Reshaping a nanobody against an Asp23/Gls24 family protein

A helical cysteine is the most distinctive residue of this site, which also takes in a stretch of exposed strand backbone and the C-terminal end of the chain. The target is an Asp23/Gls24 family envelope stress response protein from Actinomycetes, and the binder is a nanobody. All the structures and binding changes here come from computation, and none has been measured.

Target sequence: MSADSGAQDRAEQIAAAVCSLPGVAGLHGGMFGEVGTYLPGRRVVGVRIGESRVAVHVSLVLDAPVLDTAAAVRTAAQQVVALPVDVTVEDIVPESFS

Starting nanobody: EVQLVESGGGLVQPGGSLRLSCAASGFPFSIHHMGWFRQAPGQEREFVALITKYRGSTDYSDSAKGRFTISRDNAKNTVYLQMNSLKPEDTGVYFCAATLAAYGLRRPETYAYWGQGTQVTVSS

Numbering runs sequentially along each chain and follows no antibody scheme. At the start, binder Ile31 in CDR1 rests on the target helix bearing Cys19. CDR2 reaches the target backbone near Val24 and the tail around Glu95, while CDR3 pairs its own backbone with that of target Leu27. Each mutant is made from, and compared with, the best design so far, called the baseline.

The p.Ile31Asn + p.Leu50Phe variant is predicted to leave the nanobody far less able to bind. In the baseline, Ile31 covers target Ala16 and Cys19, and Leu50 in CDR2 meets target Phe97. The mutant cannot be placed reliably, so either a polar amide on a nonpolar patch or a bulkier ring could be responsible.

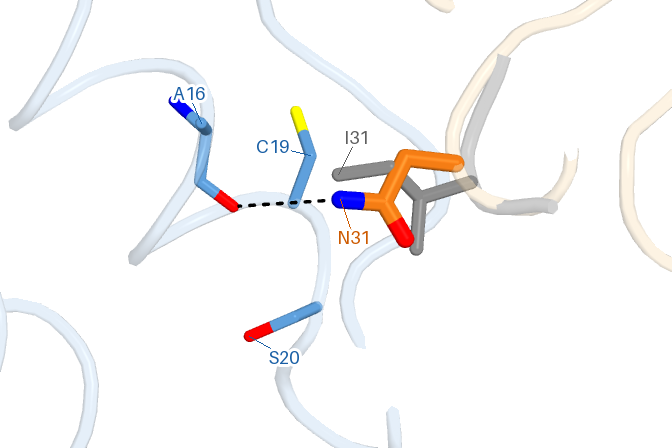
The p.Ile31Asn swap, with the old side chain gray, the new one orange, and target Ala16, Cys19 and Ser20 blue. Here and below, any dashes link polar atoms that lie close in one sampled model; the description keeps to bonds found in a majority of the models.

For p.Lys53Leu + p.Ala102Trp, computed affinity is flagged sharply down. Binder Lys53 in CDR2 hydrogen-bonds to the backbone of target Cys19 and Val24, which a leucine side chain cannot do. Binder Ala102 in CDR3 lies against target Ala25 and Gly26, where tryptophan may not fit. With no trustworthy pose, both explanations remain inferences.

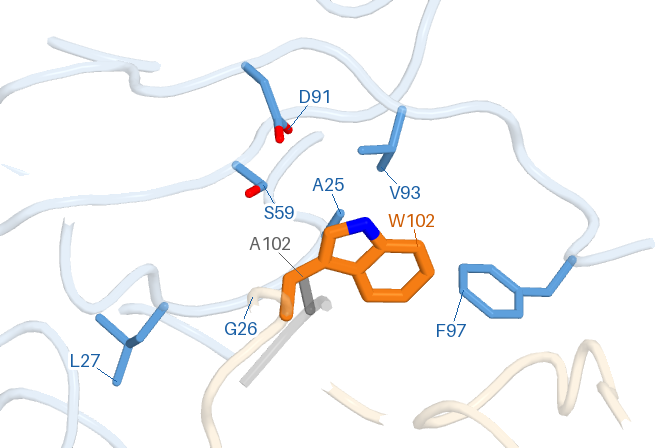
The p.Ala102Trp swap beside target Ala25, Gly26, Leu27 and Phe97.

On p.Lys53Ile + p.Tyr103Ser, predicted binding goes far down. The lysine's amino group is again removed, this time along with the CDR3 ring that leans on target His28. No dependable complex emerges, and the two losses cannot be separated.

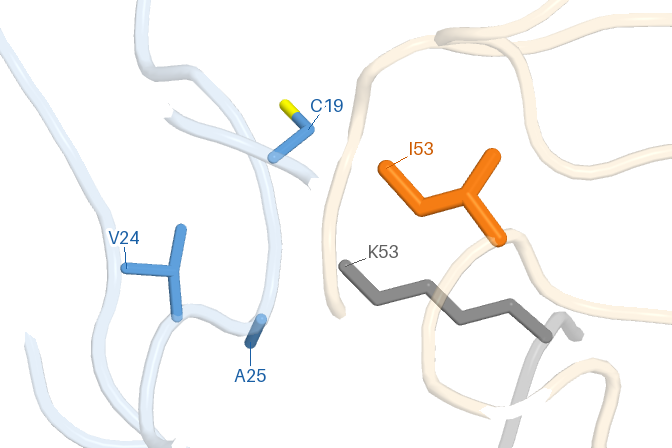
The p.Lys53Ile swap beside target Cys19, Val24 and Ala25.

The p.Ala102Trp + p.Tyr113Glu mutant is expected to be much less able to bind. Binder Tyr113, late in CDR3, hydrogen-bonds to target Glu12 and lies against target Arg42. Glutamate might be repelled by the former, and tryptophan might disrupt the backbone pairing with target Leu27, but the mutant's pose is too uncertain to tell.

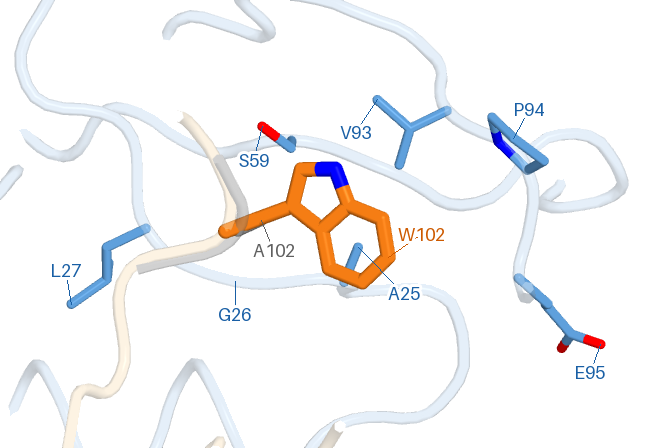
The p.Ala102Trp swap among target Ala25, Gly26, Leu27 and Val93.

Modelled affinity for p.Ile31Val + p.Ala112Asp registers as down. Valine shortens the side chain covering target Ala16 and Cys19, while binder Ala112 only grazes target Arg42 and Arg43. An aspartate near arginines looks attractive, yet there is no reliable pose to support a salt bridge.

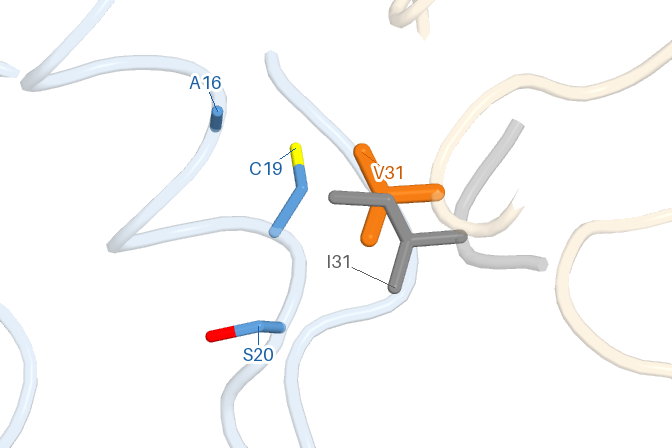
The p.Ile31Val swap beside target Ala16, Cys19 and Ser20.

With p.Ile31Val alone, predicted binding goes down. Valine keeps target Cys19 but trades target Ala16 for Ser20. That exchange does not obviously explain the loss, though it shows that removing one carbon here can matter.

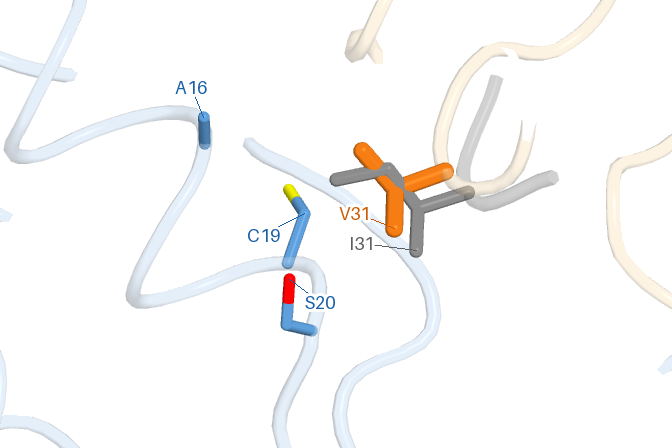
The lone p.Ile31Val swap against target Ala16, Cys19 and Ser20.

The p.Ile31Pro + p.Tyr54Val variant is predicted to leave the nanobody better able to bind. Proline holds target Cys19, binder Pro28 takes over target Ala16, and binder Lys53 settles against the cysteine. In CDR2, Tyr54 had bonded to the target's Val24 backbone and touched its Ala25, Val61 and Glu95, whereas valine hardly reaches the surface. Shedding the ring or stiffening CDR1 may let the loops seat better. Both swaps enter the baseline.

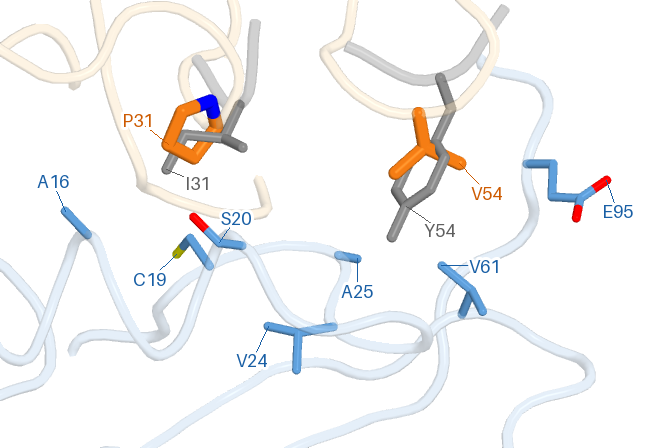
The p.Ile31Pro + p.Tyr54Val swaps with target Ala16, Cys19, Val24, Val61 and Glu95.

For p.Pro31Ala + p.Leu100Tyr, computed affinity is flagged steeply down. Binder Leu100 in CDR3 nestles among target Ala15, Cys19 and Leu27. Tyrosine keeps those contacts and the backbone bond and adds target Val44, while alanine touches target Ser20 as well as Cys19. The contacts do not explain the drop, though the hollow may simply be shaped for leucine.

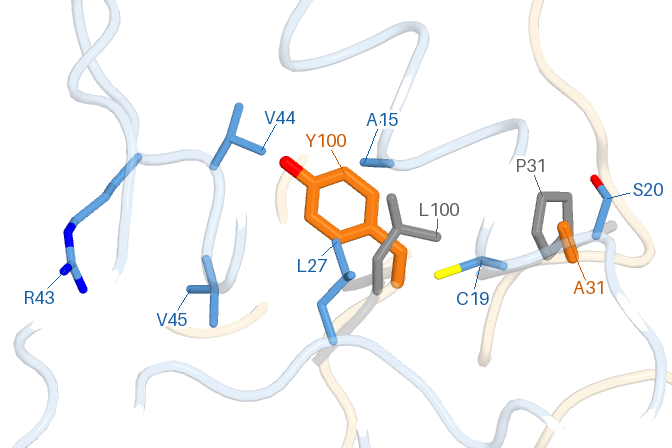
The p.Pro31Ala + p.Leu100Tyr swaps with target Ala15, Cys19, Ser20, Leu27 and Val44.

On p.Arg55Gly + p.Ser57Gly, predicted binding goes up. Binder Arg55 surrenders its salt bridge to target Glu95, and position 57 exchanges a hydrogen bond to that residue's backbone for a backbone-to-backbone bond with target Ser96. Binder Val54 and Ala101 now reach target Ser98 and Val45 respectively, although binder Lys53 stops leaning on the cysteine. Glycine's freedom may let CDR2 follow the target's tail more closely. The pair is carried forward.

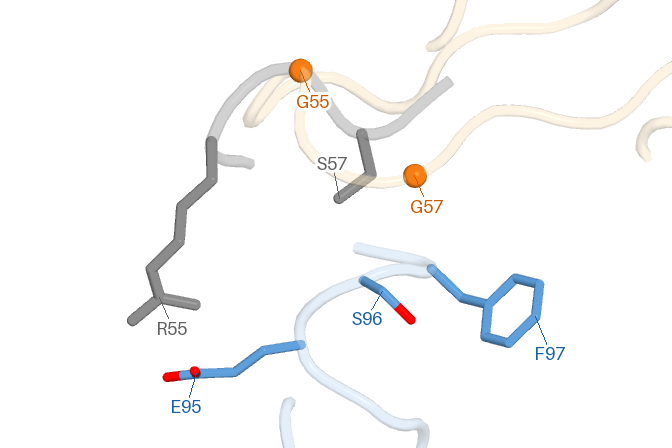
The p.Arg55Gly + p.Ser57Gly swaps beside target Glu95, Ser96 and Phe97.

The p.Tyr103Pro mutant is expected to be better able to bind. Tyrosine lay on target His28, whereas proline sits on target Val93, and the backbone of binder Ala102 gains a hydrogen bond to target Ser59. Some packing against target Gly26, Val45 and Ser98 is lost. This swap earns the credit alone, perhaps because CDR3 settles more easily without the aromatic ring, and it joins the baseline.

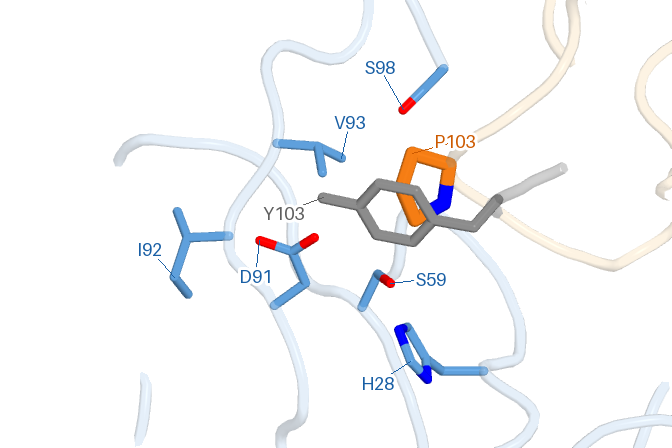
The p.Tyr103Pro swap with target His28, Ser59, Asp91 and Val93.

Modelled affinity for p.Leu100Ala + p.Ala101Ile registers as far down. Alanine preserves the backbone bond to target Leu27 but loses all of leucine's packing on target Ala15, Cys19 and Leu27. Isoleucine firms up a glancing contact with target Val45, and binder Lys53 gains packing on target Cys19 and Ala25. The emptied hydrophobic hollow probably outweighs these additions.

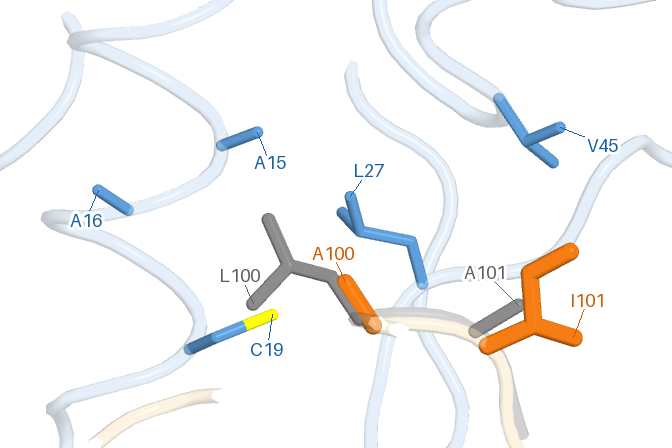
The p.Leu100Ala + p.Ala101Ile swaps with target Ala15, Cys19, Leu27 and Val45.

With p.Pro31Val, predicted binding stays about where it was. Valine keeps target Cys19 and adds Ser20, while binder Pro28 leaves target Ala16. The changes may offset each other, and the baseline keeps proline.

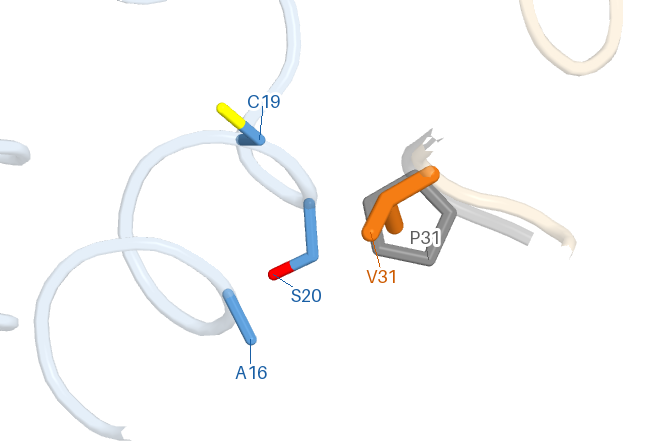
The p.Pro31Val swap beside target Ala16, Cys19 and Ser20.

The p.Pro103Asp + p.Leu105Met variant is predicted to leave the nanobody about as able to bind. The pose shifts, with position 103 moving from target Val93 to His28, and position 105, also in CDR3, from target Ser98 to Phe97. The bond to target Ser59 goes, but fresh packing, including binder Ala101 on target Val45, may compensate. Neither swap is kept.

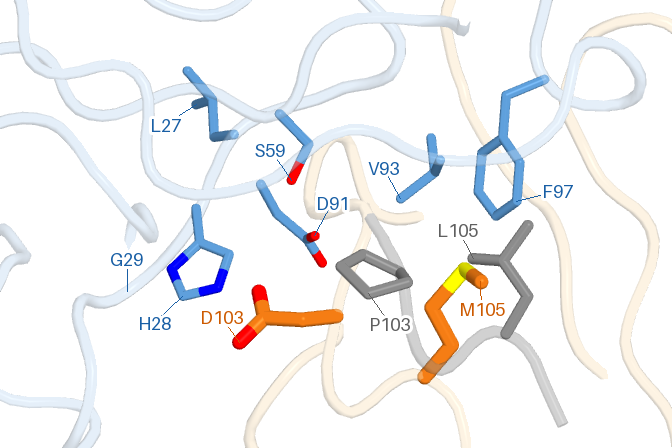
The p.Pro103Asp + p.Leu105Met swaps with target His28, Ser59, Val93 and Phe97.

For p.Asp59Thr, computed affinity is essentially flat. This binder CDR2 residue is peripheral, brushing target Phe97 as aspartate and target Ser96 as threonine. Binder His33 and Arg106 pick up target Phe97 and Ser98 respectively, to no evident benefit, and the baseline stands.

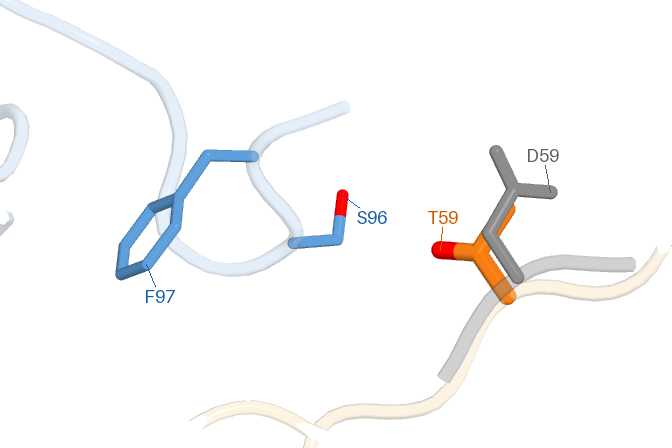
The p.Asp59Thr swap near target Ser96 and Phe97.

On p.Pro103Glu, predicted binding holds roughly steady. Glutamate leaves target Val93 to lie against target His28 and hydrogen-bond to it. The bond to target Ser59 is lost, while CDR2 gains packing on target Ser96 and Ser98. This looks like an alternative of similar worth, and proline stays.

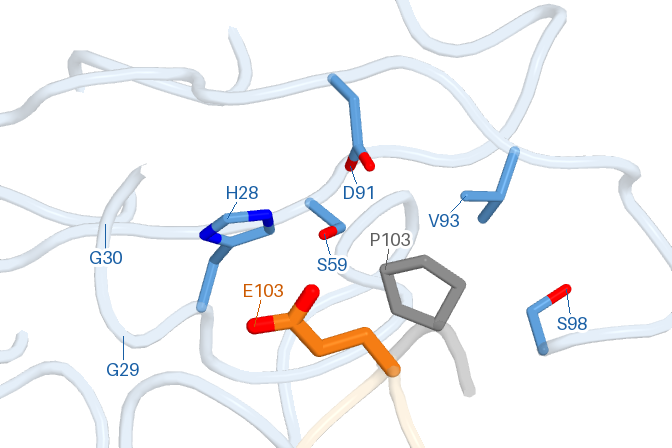
The p.Pro103Glu swap with target His28, Ser59 and Val93.

The p.Pro103Leu + p.Tyr113Asp mutant is expected to be less able to bind. Leucine moves from target Val93 to His28, and aspartate replaces tyrosine's packing on target Arg42 with a salt bridge. The bond to target Ser59 disappears too, but the glutamate mutant tolerated that, so leucine's fit or the missing tyrosine ring seems a likelier cause.

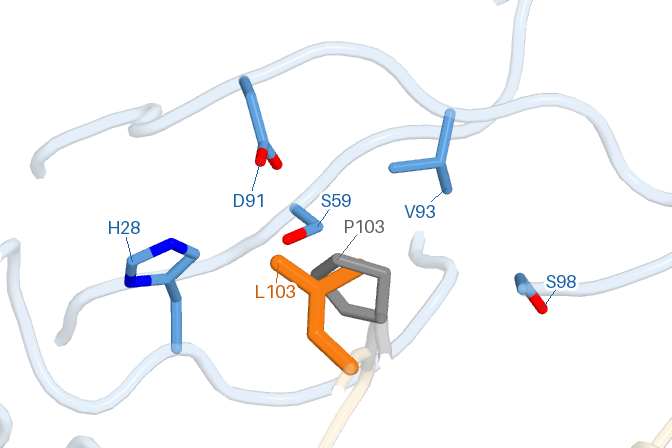
The p.Pro103Leu swap with target His28, Ser59 and Val93.

Modelled affinity for p.Pro103Phe + p.Leu105Glu registers as sharply down. The old side chains rested on target Val93 and Ser98, and neither replacement finds a lasting partner. The damage spreads, as binder Leu100 loses its packing on target Leu27, binder Pro28 leaves target Ala16, and the bond to target Ser59 breaks. Added bulk, added charge or both may unseat CDR3.

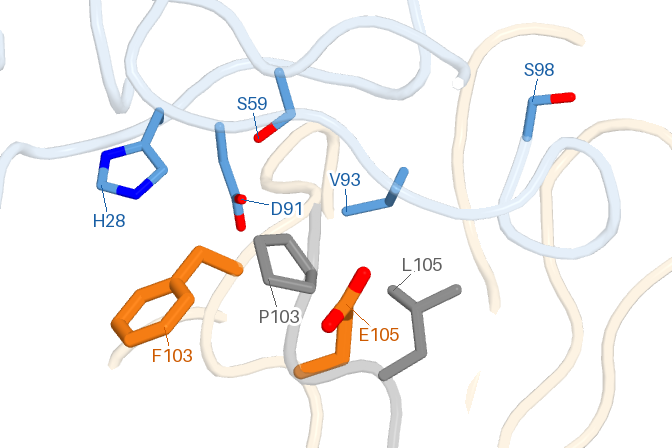
The p.Pro103Phe + p.Leu105Glu swaps with target His28, Val93 and Ser98.

With p.Ala102Met + p.Tyr113Trp, predicted binding goes down. Methionine retains alanine's backbone bonds and extends its packing from target Ala25 to Gly26, Ser59, Val93 and Phe97. Tryptophan lies on target Arg42 as tyrosine did. The richer contacts do not account for the loss, although crowding at position 102 would also fit the earlier tryptophan mutants.

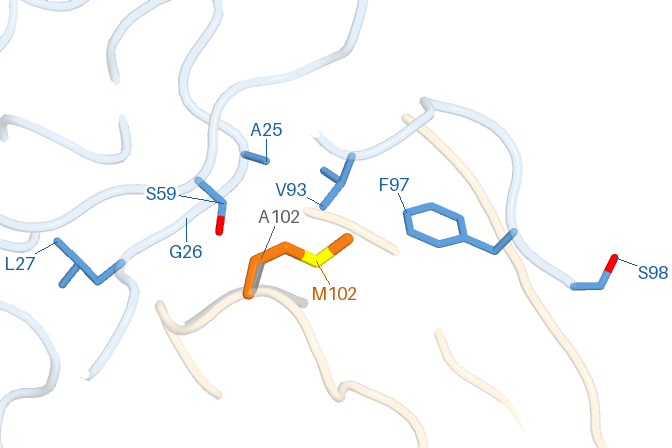
The p.Ala102Met swap among target Ala25, Gly26, Ser59, Val93 and Phe97.

The p.Pro31Leu + p.Val54Ser variant is predicted to leave the nanobody better able to bind. Leucine spans target Ala16 and Ser20 where proline touched the cysteine, and serine hydrogen-bonds to the backbone of target Ser98 where valine had no stable contact. Binder His33, Thr52 and Lys53 gain packing on the target's tail, while binder Pro28 and Tyr113 lose theirs on target Ala16 and Arg42. Either swap could supply the gain, and both are kept.

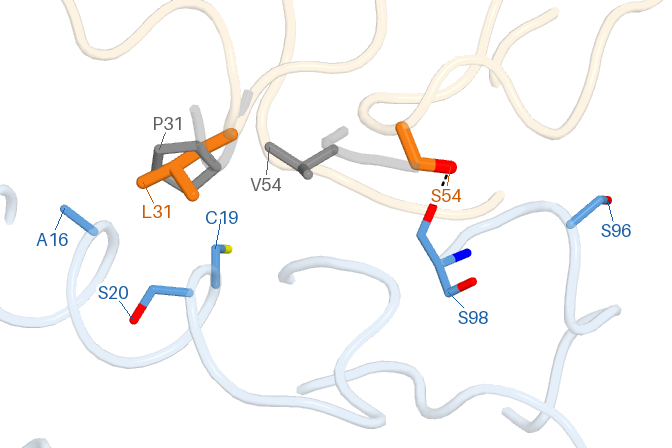
The p.Pro31Leu + p.Val54Ser swaps with target Ala16, Cys19, Ser20, Ser96 and Ser98.

That mutant is the best design overall, differing from the start by p.Ile31Leu + p.Tyr54Ser + p.Arg55Gly + p.Ser57Gly + p.Tyr103Pro. It is predicted to bind far better than the starting nanobody, and its interface is modelled with confidence.

Final nanobody: EVQLVESGGGLVQPGGSLRLSCAASGFPFSLHHMGWFRQAPGQEREFVALITKSGGGTDYSDSAKGRFTISRDNAKNTVYLQMNSLKPEDTGVYFCAATLAAPGLRRPETYAYWGQGTQVTVSS

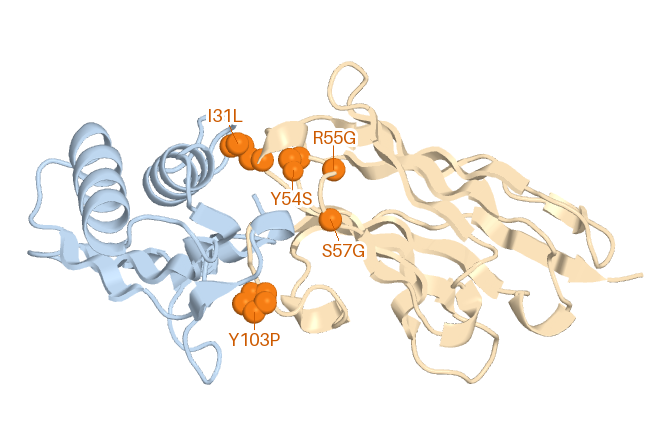
The whole final complex, with the target pale blue, the binder pale orange, and side chains that differ from the start as orange spheres.

The predictions favor a binder that hydrogen-bonds to this target's exposed backbone and covers its nonpolar patches with modestly sized side chains. At the core, binder Leu100 and Ala102 pair with the backbone of target Leu27, the leucine filling the hollow beside target Cys19 and the alanine staying small against the strand. Binder His33 and Lys53 supply polar side chains for the backbone of target Ala25, Val24 and Cys19. Every mutant altering position 53, 100 or 102 fares worse, though each also carries another swap.

Around that core, the favored design has leucine at binder position 31 on the helix, and a small, flexible CDR2 with Ser54, Gly55 and Gly57 by the tail, all of which arrived in paired swaps. Binder Thr52 and Leu105 help enclose target Phe97. Position 103 prefers proline to tyrosine, with glutamate doing about as well as proline. The predictions argue against resizing Leu100, enlarging Ala102, making Lys53 hydrophobic or placing an aromatic ring at 103, and more tentatively against acids at 105 or 113. An extra contact or salt bridge is not in itself a sign of better predicted binding on this surface.